# Reshaping a minibinder for archaeal adenylate kinase

Target, adenylate kinase from Archaea: MKVVVVAGIPGSGSTTVLENTLKELDYLNVNYGDVMLEIAVEKGLVENRDQMRTLPPEVQKDIQRAAAKSIRERSLENNIIVDTHCTIKTPAGFLPGLPVWVLEELEPDMFVLVEADAEEIFTRRISDKTRDRDVESLQEIDLHQQMNRAAAMAYATLTGATVKIVKNHNNQLESAVSEMKSVLE

Starting minibinder: SFEGLTPEERERVEMVRKLAADIKAWRAAQGGTISIADLYQFAFFDDIFYDLSYDEKVLLYELLQ

Folding the sequences together gives this model.
Amino acid sequence: MKVVVVAGIPGSGSTTVLENTLKELDYLNVNYGDVMLEIAVEKGLVENRDQMRTLPPEVQKDIQRAAAKSIRERSLENNIIVDTHCTIKTPAGFLPGLPVWVLEELEPDMFVLVEADAEEIFTRRISDKTRDRDVESLQEIDLHQQMNRAAAMAYATLTGATVKIVKNHNNQLESAVSEMKSVLE
Amino acid sequence: SFEGLTPEERERVEMVRKLAADIKAWRAAQGGTISIADLYQFAFFDDIFYDLSYDEKVLLYELLQ
């Protein structure tokens, strides 16, 4: 059975593409944070999610490893989607979304990057009525997607996974869903 | 507090201030100052960091100075 990491920057439509694809495929969409909380509670380290932030760094790493191992074990019986971030843009630069100690235990079979043209993402973000009004330039959006590609290839080098890009162009959702379905089958 | 903010914007600012306080307390319990590596591990451990806008991340970094 497969473990597939799906990622896309805000405005790429990765959640929409994935939701429509999974209507017809037998994948479990697993939340990494939920698995970590379950393990921490089972180990008696916390009573609730708010206490997770207080754990010492090495305890946090141990929980992260245990969650990756648990997800990998679930993949013996099910195909698994982990929907996450490939990179995080910050004022201090780009942070990797997946640390090596997680990748070593998770052993993803594939990374799927859902992308769109920078102009499409820009327009989607502006028309969105959420509180998030920060507007990256077209060049910054393009750079973020390029950094995700670079990070995904680095993760692939460590894991032996493949990297696939699925384009979610305006008014072509069915094409993106068809491509994602083909990749995940 | 800044009265030019909508209720939703004020709620987001308060959330960022709490996040900064939590990061500071967490790092102080380890006996150190906040580094990029600490933020990386904290961000990965807690998905709320991923949901911050760029302006909210700027505010966070300012509060952590």

All structures and binding outcomes described here are computed predictions, not experimental measurements.

## Mutant 1

Q: What do p.Ala43Gly and p.Tyr61Arg do to the starting binder?

A: They make it less likely to bind, by the model. Binder Tyr61 hydrogen-bonds to target Thr90 and rests against the Thr90–Ala92 loop, while binder Ala43 grazes target Ile88. The mutant cannot be placed reliably. Losing the ring may hurt, as may putting flexible glycine in a helix.

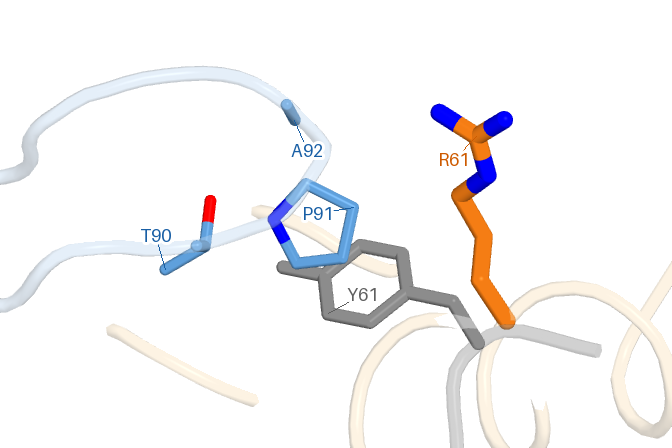
Binder p.Tyr61Arg, with the old side chain gray, the new one orange, and target Thr90, Pro91 and Ala92 blue. Only one of the repeated predictions is pictured each time, with dashes for its possible hydrogen bonds; some don't hold up in repeat predictions, and the text doesn't count them.

## Mutant 2

Q: How do p.Tyr50Phe and p.Tyr54Trp compare with the start?

A: The predicted chance of binding is about the same, so the start remains the current lead. Binder residue 50 still meets target His85 and Ile88, and residue 54 keeps target Lys89, Pro91 and a backbone hydrogen bond to Asp134, while adding Thr90. These aromatic exchanges seem to preserve the local fit.

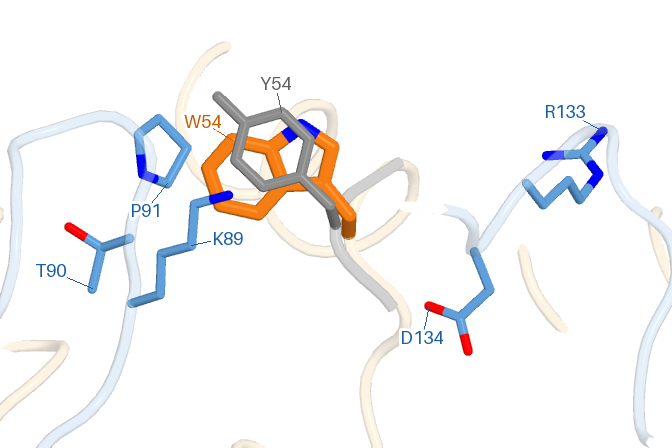
Binder p.Tyr54Trp beside target Lys89, Thr90, Pro91 and Asp134.

## Mutant 3

Q: What follows from p.Asp22Thr with p.Glu56Arg?

A: Binding becomes less likely in the model, with no dependable pose. Binder Asp22 lightly touches target Arg53, and binder Glu56 has no lasting contact. Both replacements remove negative charge, which may matter near that arginine, but such sparse contacts explain little.

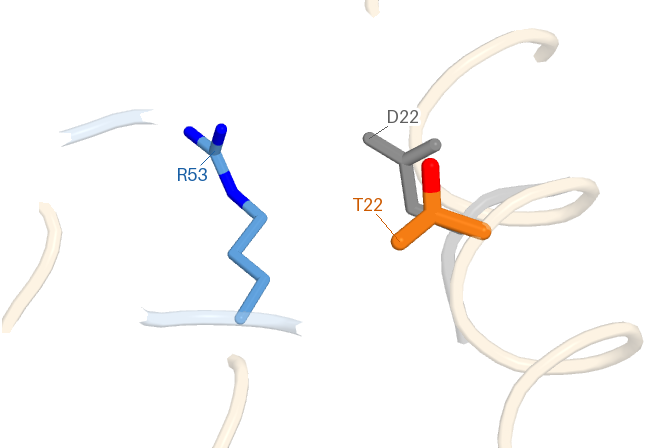
Binder p.Asp22Thr, overlaid on the earlier pose, near target Arg53.

## Mutant 4

Q: How does the binder fare with p.Phe44Leu and p.Tyr54Glu?

A: It is more likely to bind, by the model, and becomes the current lead. Binder Leu44 keeps target Pro99 and trades Tyr32, Gln64 and Val102 for Gly97. Binder Glu54 swaps tyrosine's contacts for a salt bridge to target Lys89, although it sits near acidic Asp134 and Glu136. Binder Phe45 also gains target Tyr32, Leu98 and Pro99 while losing other partners. Either the charge pair or the repacking could explain the gain.

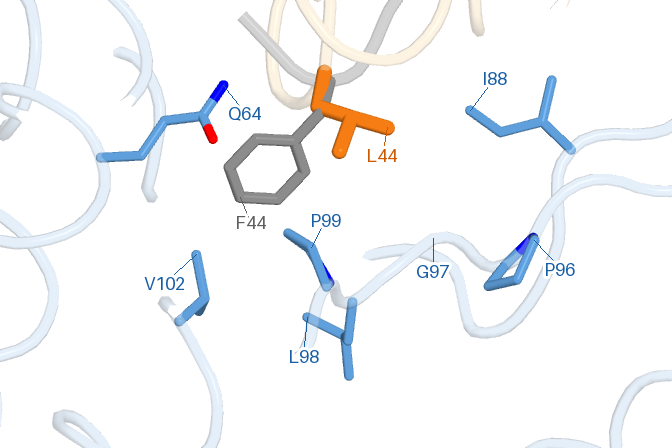
Binder p.Phe44Leu among target Gln64, Gly97, Pro99 and Val102.

## Mutant 5

Q: What happens with p.Ala37Ser and p.Glu54Pro?

A: The model finds binding far less likely and settles on no clear arrangement. Binder Ala37 only brushes target Leu95, whereas binder Glu54 pairs with target Lys89. Proline cannot form that salt bridge and may distort the binder's third helix.

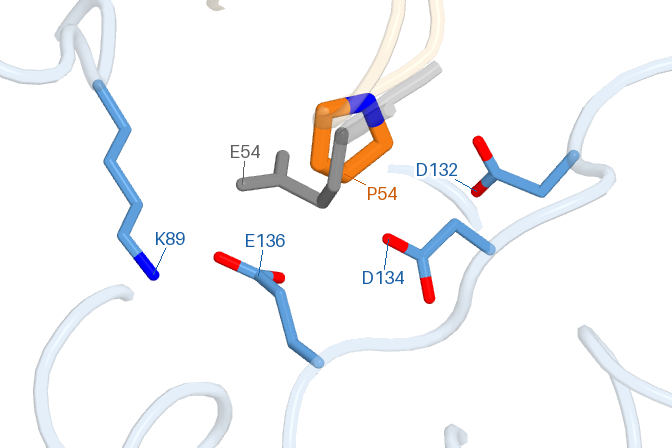
Binder p.Glu54Pro with target Lys89, Asp134 and Glu136.

## Mutant 6

Q: What is the effect of p.Trp26Ile plus p.Phe42His?

A: This pair lowers the predicted likelihood of binding. Binder Trp26 lies against target Thr54 and Pro57 and hydrogen-bonds to the Leu55 backbone; binder Phe42 meets target Arg53 and Gln60. The new pose is uncertain, but losing tryptophan's ring and hydrogen-bond donor, or making residue 42 more polar, could be costly.

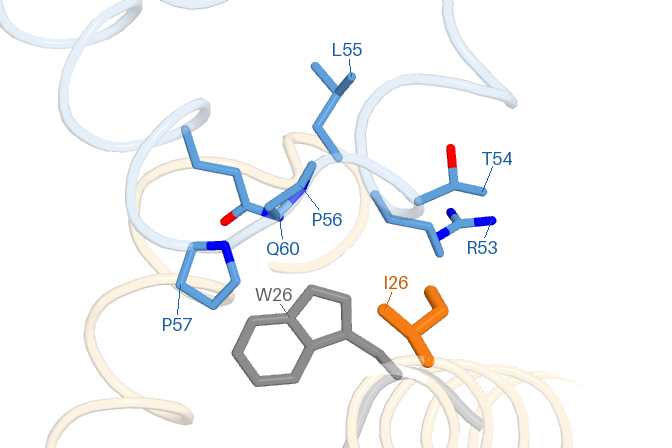
Binder p.Trp26Ile beside target Thr54, Leu55, Pro56 and Pro57.

## Mutant 7

Q: Where do p.Leu19Ala and p.Asp47Glu take the design?

A: It is less likely to bind, by the model. Binder residue 19 skims target Arg53 either way. Binder Asp47 grazes target Asn31, while the longer glutamate grazes Met36, Arg49 and Arg53. The binder shifts, and its Trp26, Leu44 and Phe45 each lose packing, which may account for the decline.

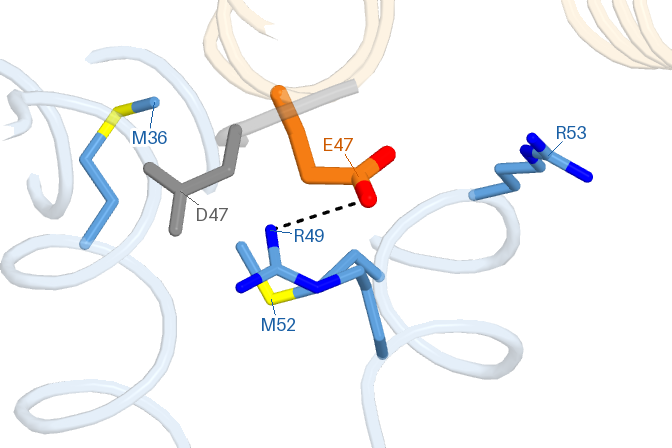
Binder p.Asp47Glu near target Met36, Arg49 and Arg53, with the old binder overlaid on the new pose.

## Mutant 8

Q: What about p.Gln30Ser with p.Lys57Ile?

A: Predicted binding is less likely, and no reliable placement emerges. Binder Gln30 touches target Pro57; binder Lys57 touches target Pro91 and hydrogen-bonds to the Lys89 backbone. Serine's shorter reach and isoleucine's lack of a polar tip are plausible causes.

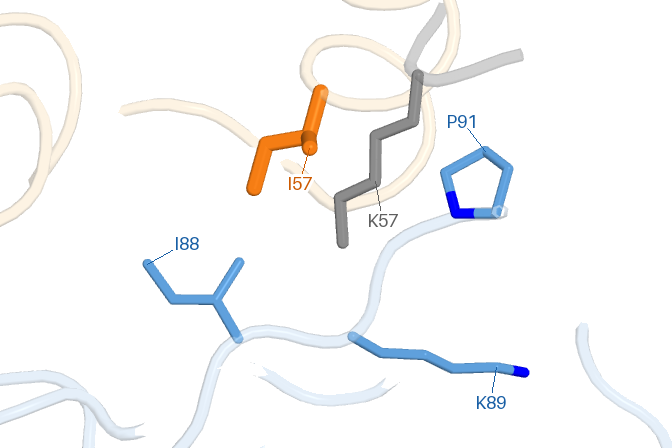
Binder p.Lys57Ile with target Ile88, Lys89 and Pro91.

## Mutant 9

Q: How do p.Ala37Glu and p.Phe49Val affect the current lead?

A: The mutant is far more likely to bind, by the model, and both replacements carry forward. Binder Phe49 has no steady partner in the preceding design. In a shifted pose, Val49 nestles against target Arg49 and Met52, with a backbone hydrogen bond to that arginine. Binder Lys18 and Asp22 now rest against target Arg53, while binder Trp26 exchanges target Thr54 and Leu55 for Pro56. The smaller valine may permit this seating. Binder Glu37 loses alanine's faint contact with target Leu95, yet may also contribute.

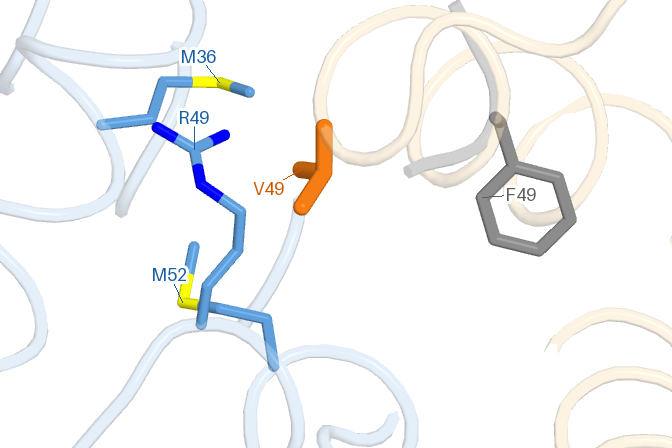
Binder p.Phe49Val by target Met36, Arg49 and Met52, with the old binder overlaid on the new pose.

## Mutant 10

Q: What comes of p.Asp22Gln and p.Val49Trp?

A: The modelled likelihood of binding falls sharply. Neutral binder Gln22 loses the salt bridge to target Arg53. The pose shifts, and binder Trp49 leaves target Arg49 and Met52 for Ile88, Thr90, Pro91 and a hydrogen bond to the Lys89 backbone. A large ring may not fit valine's site.

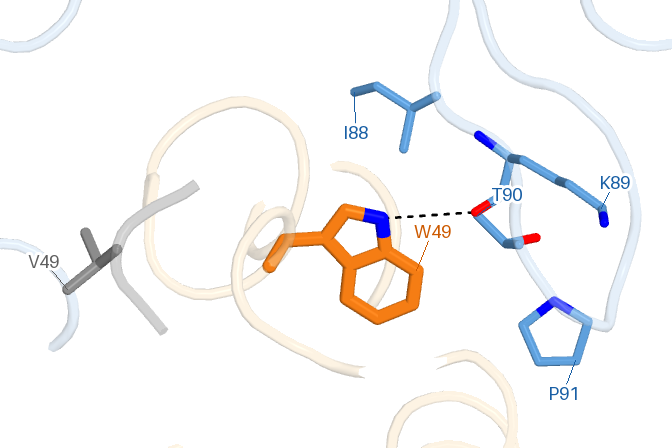
Binder p.Val49Trp by target Ile88–Pro91, with the old binder overlaid on the new pose.

## Mutant 11

Q: How does the design respond to p.Glu8Thr and p.Glu37Asp?

A: It becomes far less likely to bind, by the model. Neither position holds a steady target contact before or after, so direct contacts offer no explanation. The binder does move, separating its Lys18 from target Arg53 and its Asp38 and Gln41 from target Pro57.

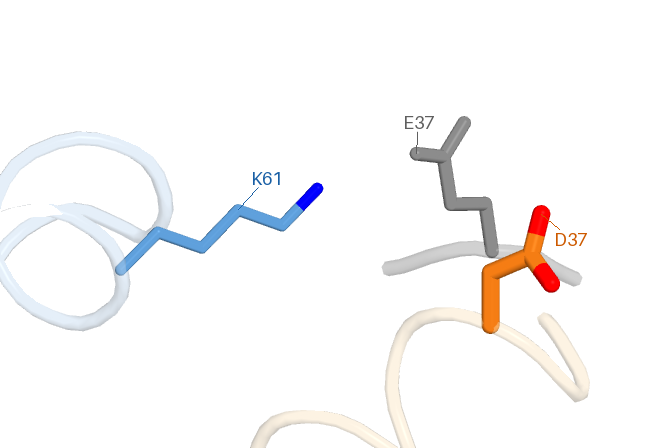
Binder p.Glu37Asp with target Lys61.

## Mutant 12

Q: What results from p.Glu37Ile with p.Ile48Val?

A: By the model, binding is much less likely. Binder Ile48 spans target Tyr32 and Met36, but the shorter valine reaches only Tyr32. Binder Gln41 also loses its hydrogen bond to target Gln60. Thinner packing may be responsible, although binder residue 37, still without a steady partner, cannot be excluded.

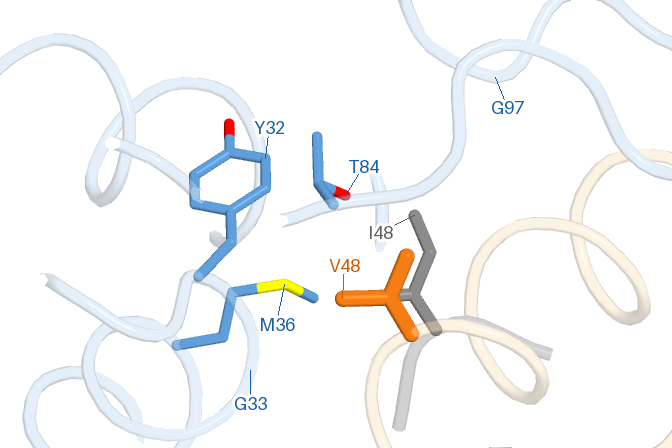
Binder p.Ile48Val beside target Tyr32, Gly33 and Met36.

## Mutant 13

Q: How do p.Leu44Val and p.Asp51Ser fare?

A: They leave the binder far less likely to bind in the model, its pose unresolved. Binder Leu44 fits against target Ile88, Gly97 and Pro99, and binder Asp51 hydrogen-bonds to target His85. The shorter side chains may fail to reach these partners.

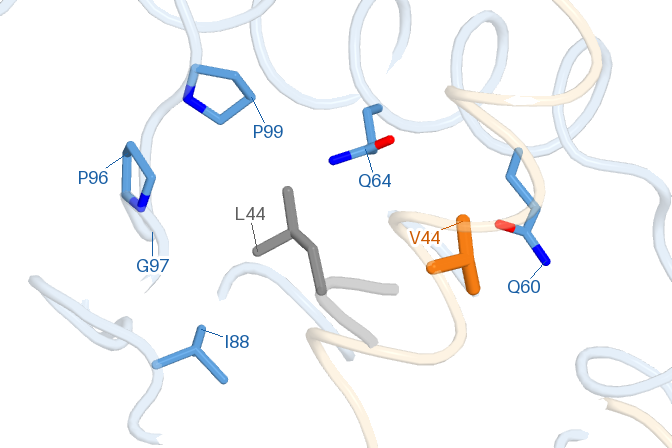
Binder p.Leu44Val, overlaid on the earlier pose, among target Ile88, Gly97 and Pro99.

## Mutant 14

Q: What do p.Asp38Pro and p.Glu54Leu change?

A: The predicted chance of binding drops steeply. Binder Asp38 contacts target Pro57, and binder Glu54 lies against target Lys89 and Glu136. The mutant has no trustworthy pose. Proline may disturb the second helix, and leucine may suit those charged neighbors poorly.

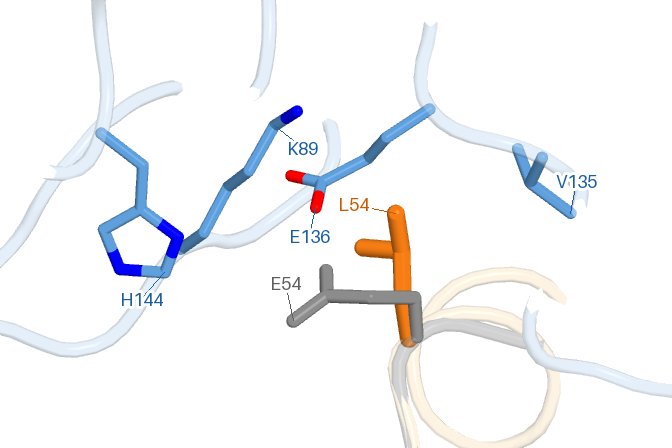
Binder p.Glu54Leu near target Lys89, Val135 and Glu136.

## Mutant 15

Q: What is the outcome of p.Glu37Trp plus p.Tyr61Asp?

A: Binding is far less likely, according to the model, which cannot position the mutant with confidence. Binder Tyr61 rests on target Pro91, and a small, charged aspartate is probably a poor substitute. Binder Glu37 has no steady contact to lose, leaving its role unclear.

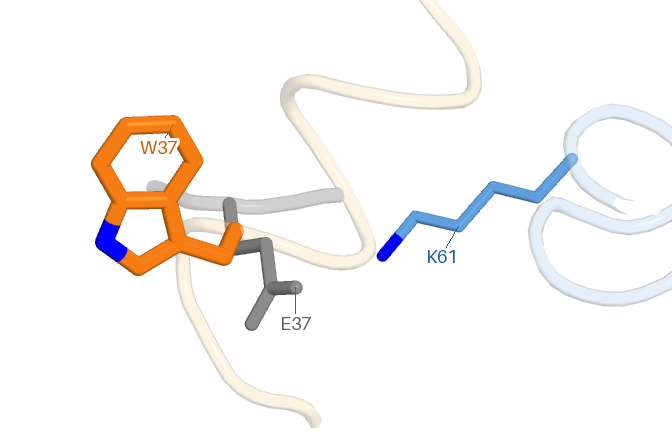
Binder p.Glu37Trp, overlaid on the earlier pose, with target Lys61.

## Mutant 16

Q: What happens when p.Lys18Ala accompanies p.Tyr50Phe?

A: The model rates this mutant more likely to bind, making it the current lead. Binder Ala18 still touches target Arg53 but removes a positive charge beside it. Binder Phe50 gives up tyrosine's hydrogen bonds to the backbone of target Arg49, Asp50 and Arg53, yet lies against those residues. Binder Tyr40 gains a hydrogen bond to the target Pro96 backbone. Reduced repulsion is a plausible cause, though neither replacement is tested alone.

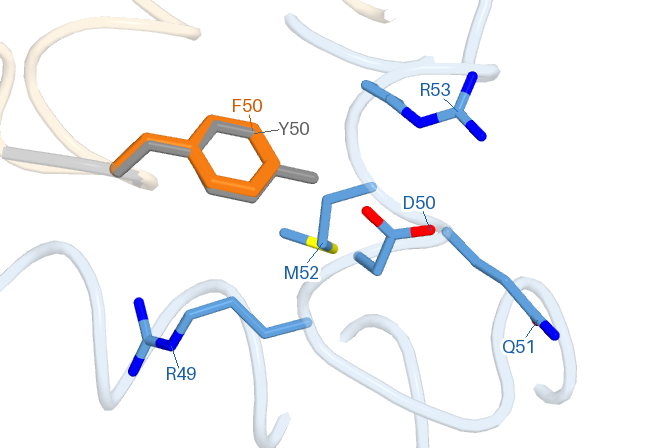
Binder p.Tyr50Phe beside target Arg49, Asp50 and Arg53.

## Mutant 17

Q: How do p.Asp38Glu and p.Tyr61Ile compare with the current lead?

A: They make binding less likely, by the model. Binder Glu38 loses aspartate's contact with target Pro57 despite keeping the charge. Binder Tyr61 covers target Thr90, Pro91 and Ala92, whereas isoleucine touches only Thr90, suggesting that a flat ring suits this loop better.

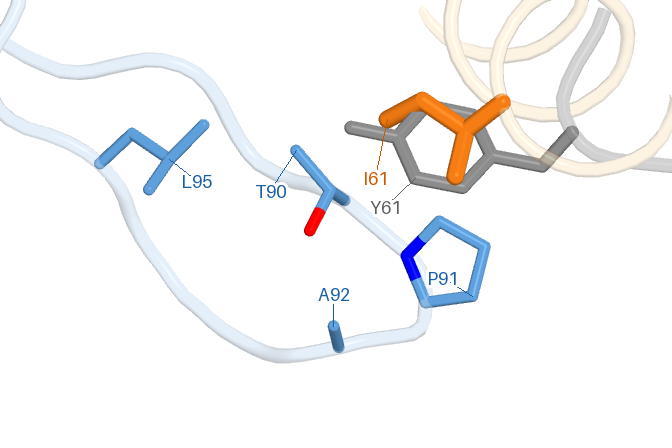
Binder p.Tyr61Ile with target Thr90, Pro91 and Ala92.

## Mutant 18

Q: What follows from p.Glu9Ala and p.Asp38Ser?

A: This mutant is predicted to be far less likely to bind. Binder residue 9 has no steady target contact in either form, and binder Ser38 only grazes target Pro57, where aspartate sits more closely. That small change hardly explains the drop; lost negative charge may contribute.

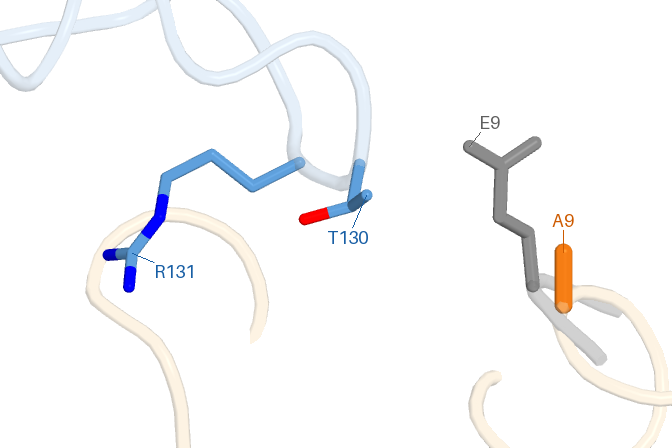
Binder p.Glu9Ala with target Thr130 and Arg131.

## What this target wants from a binder

The best design is mutant 16, far more likely to bind than the start, by the model. It carries p.Lys18Ala, p.Ala37Glu, p.Phe44Leu, p.Phe49Val, p.Tyr50Phe and p.Tyr54Glu.

Final sequence: SFEGLTPEERERVEMVRALAADIKAWRAAQGGTISIEDLYQFALFDDIVFDLSEDEKVLLYELLQ

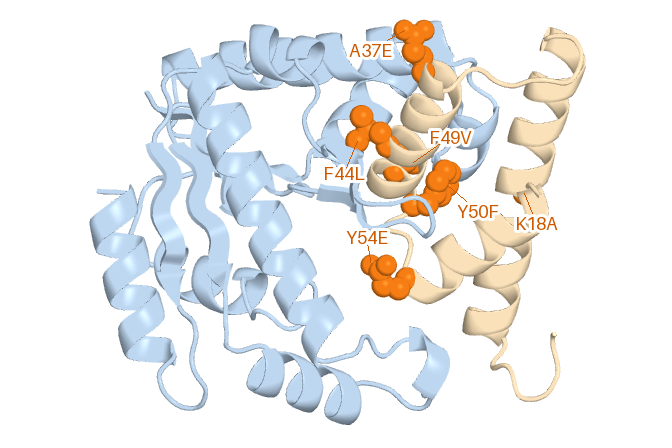
The final complex, with the target pale blue, the binder pale orange, and side chains that differ from the start as orange spheres.

Because replacements come in pairs, preferences at single positions are inferences. The predictions favor a hydrophobic center on the binder's second helix: Leu44 against target Ile88, Gly97 and Pro99; Phe45 against target Met36 and Met52; Ile48 against target Tyr32 and Met36; and compact Val49 with aromatic Phe50 along target Arg49–Arg53. On either side, they favor rings against prolines, with binder Trp26 at target Pro56 and Pro57, and binder Tyr61 at target Pro91.

Among polar contacts, the favored design pairs binder Asp22 with target Arg53 and keeps nearby binder residue 18 uncharged. Binder Gln41 hydrogen-bonds to target Gln60 and Gln64, binder Asp47 and Asp51 hydrogen-bond to target His85, and binder Glu54 and Lys57 meet target Lys89. The predictions also favor keeping binder Glu37 and Asp38, for reasons the contacts explain poorly: even mutants that swap one acid for the other fare worse.

The predictions argue against shortening binder Leu44 or Ile48, placing a bulky ring at 49, neutralizing Asp22, removing the ring at 26 or 61, and putting proline at helical positions 38 or 54.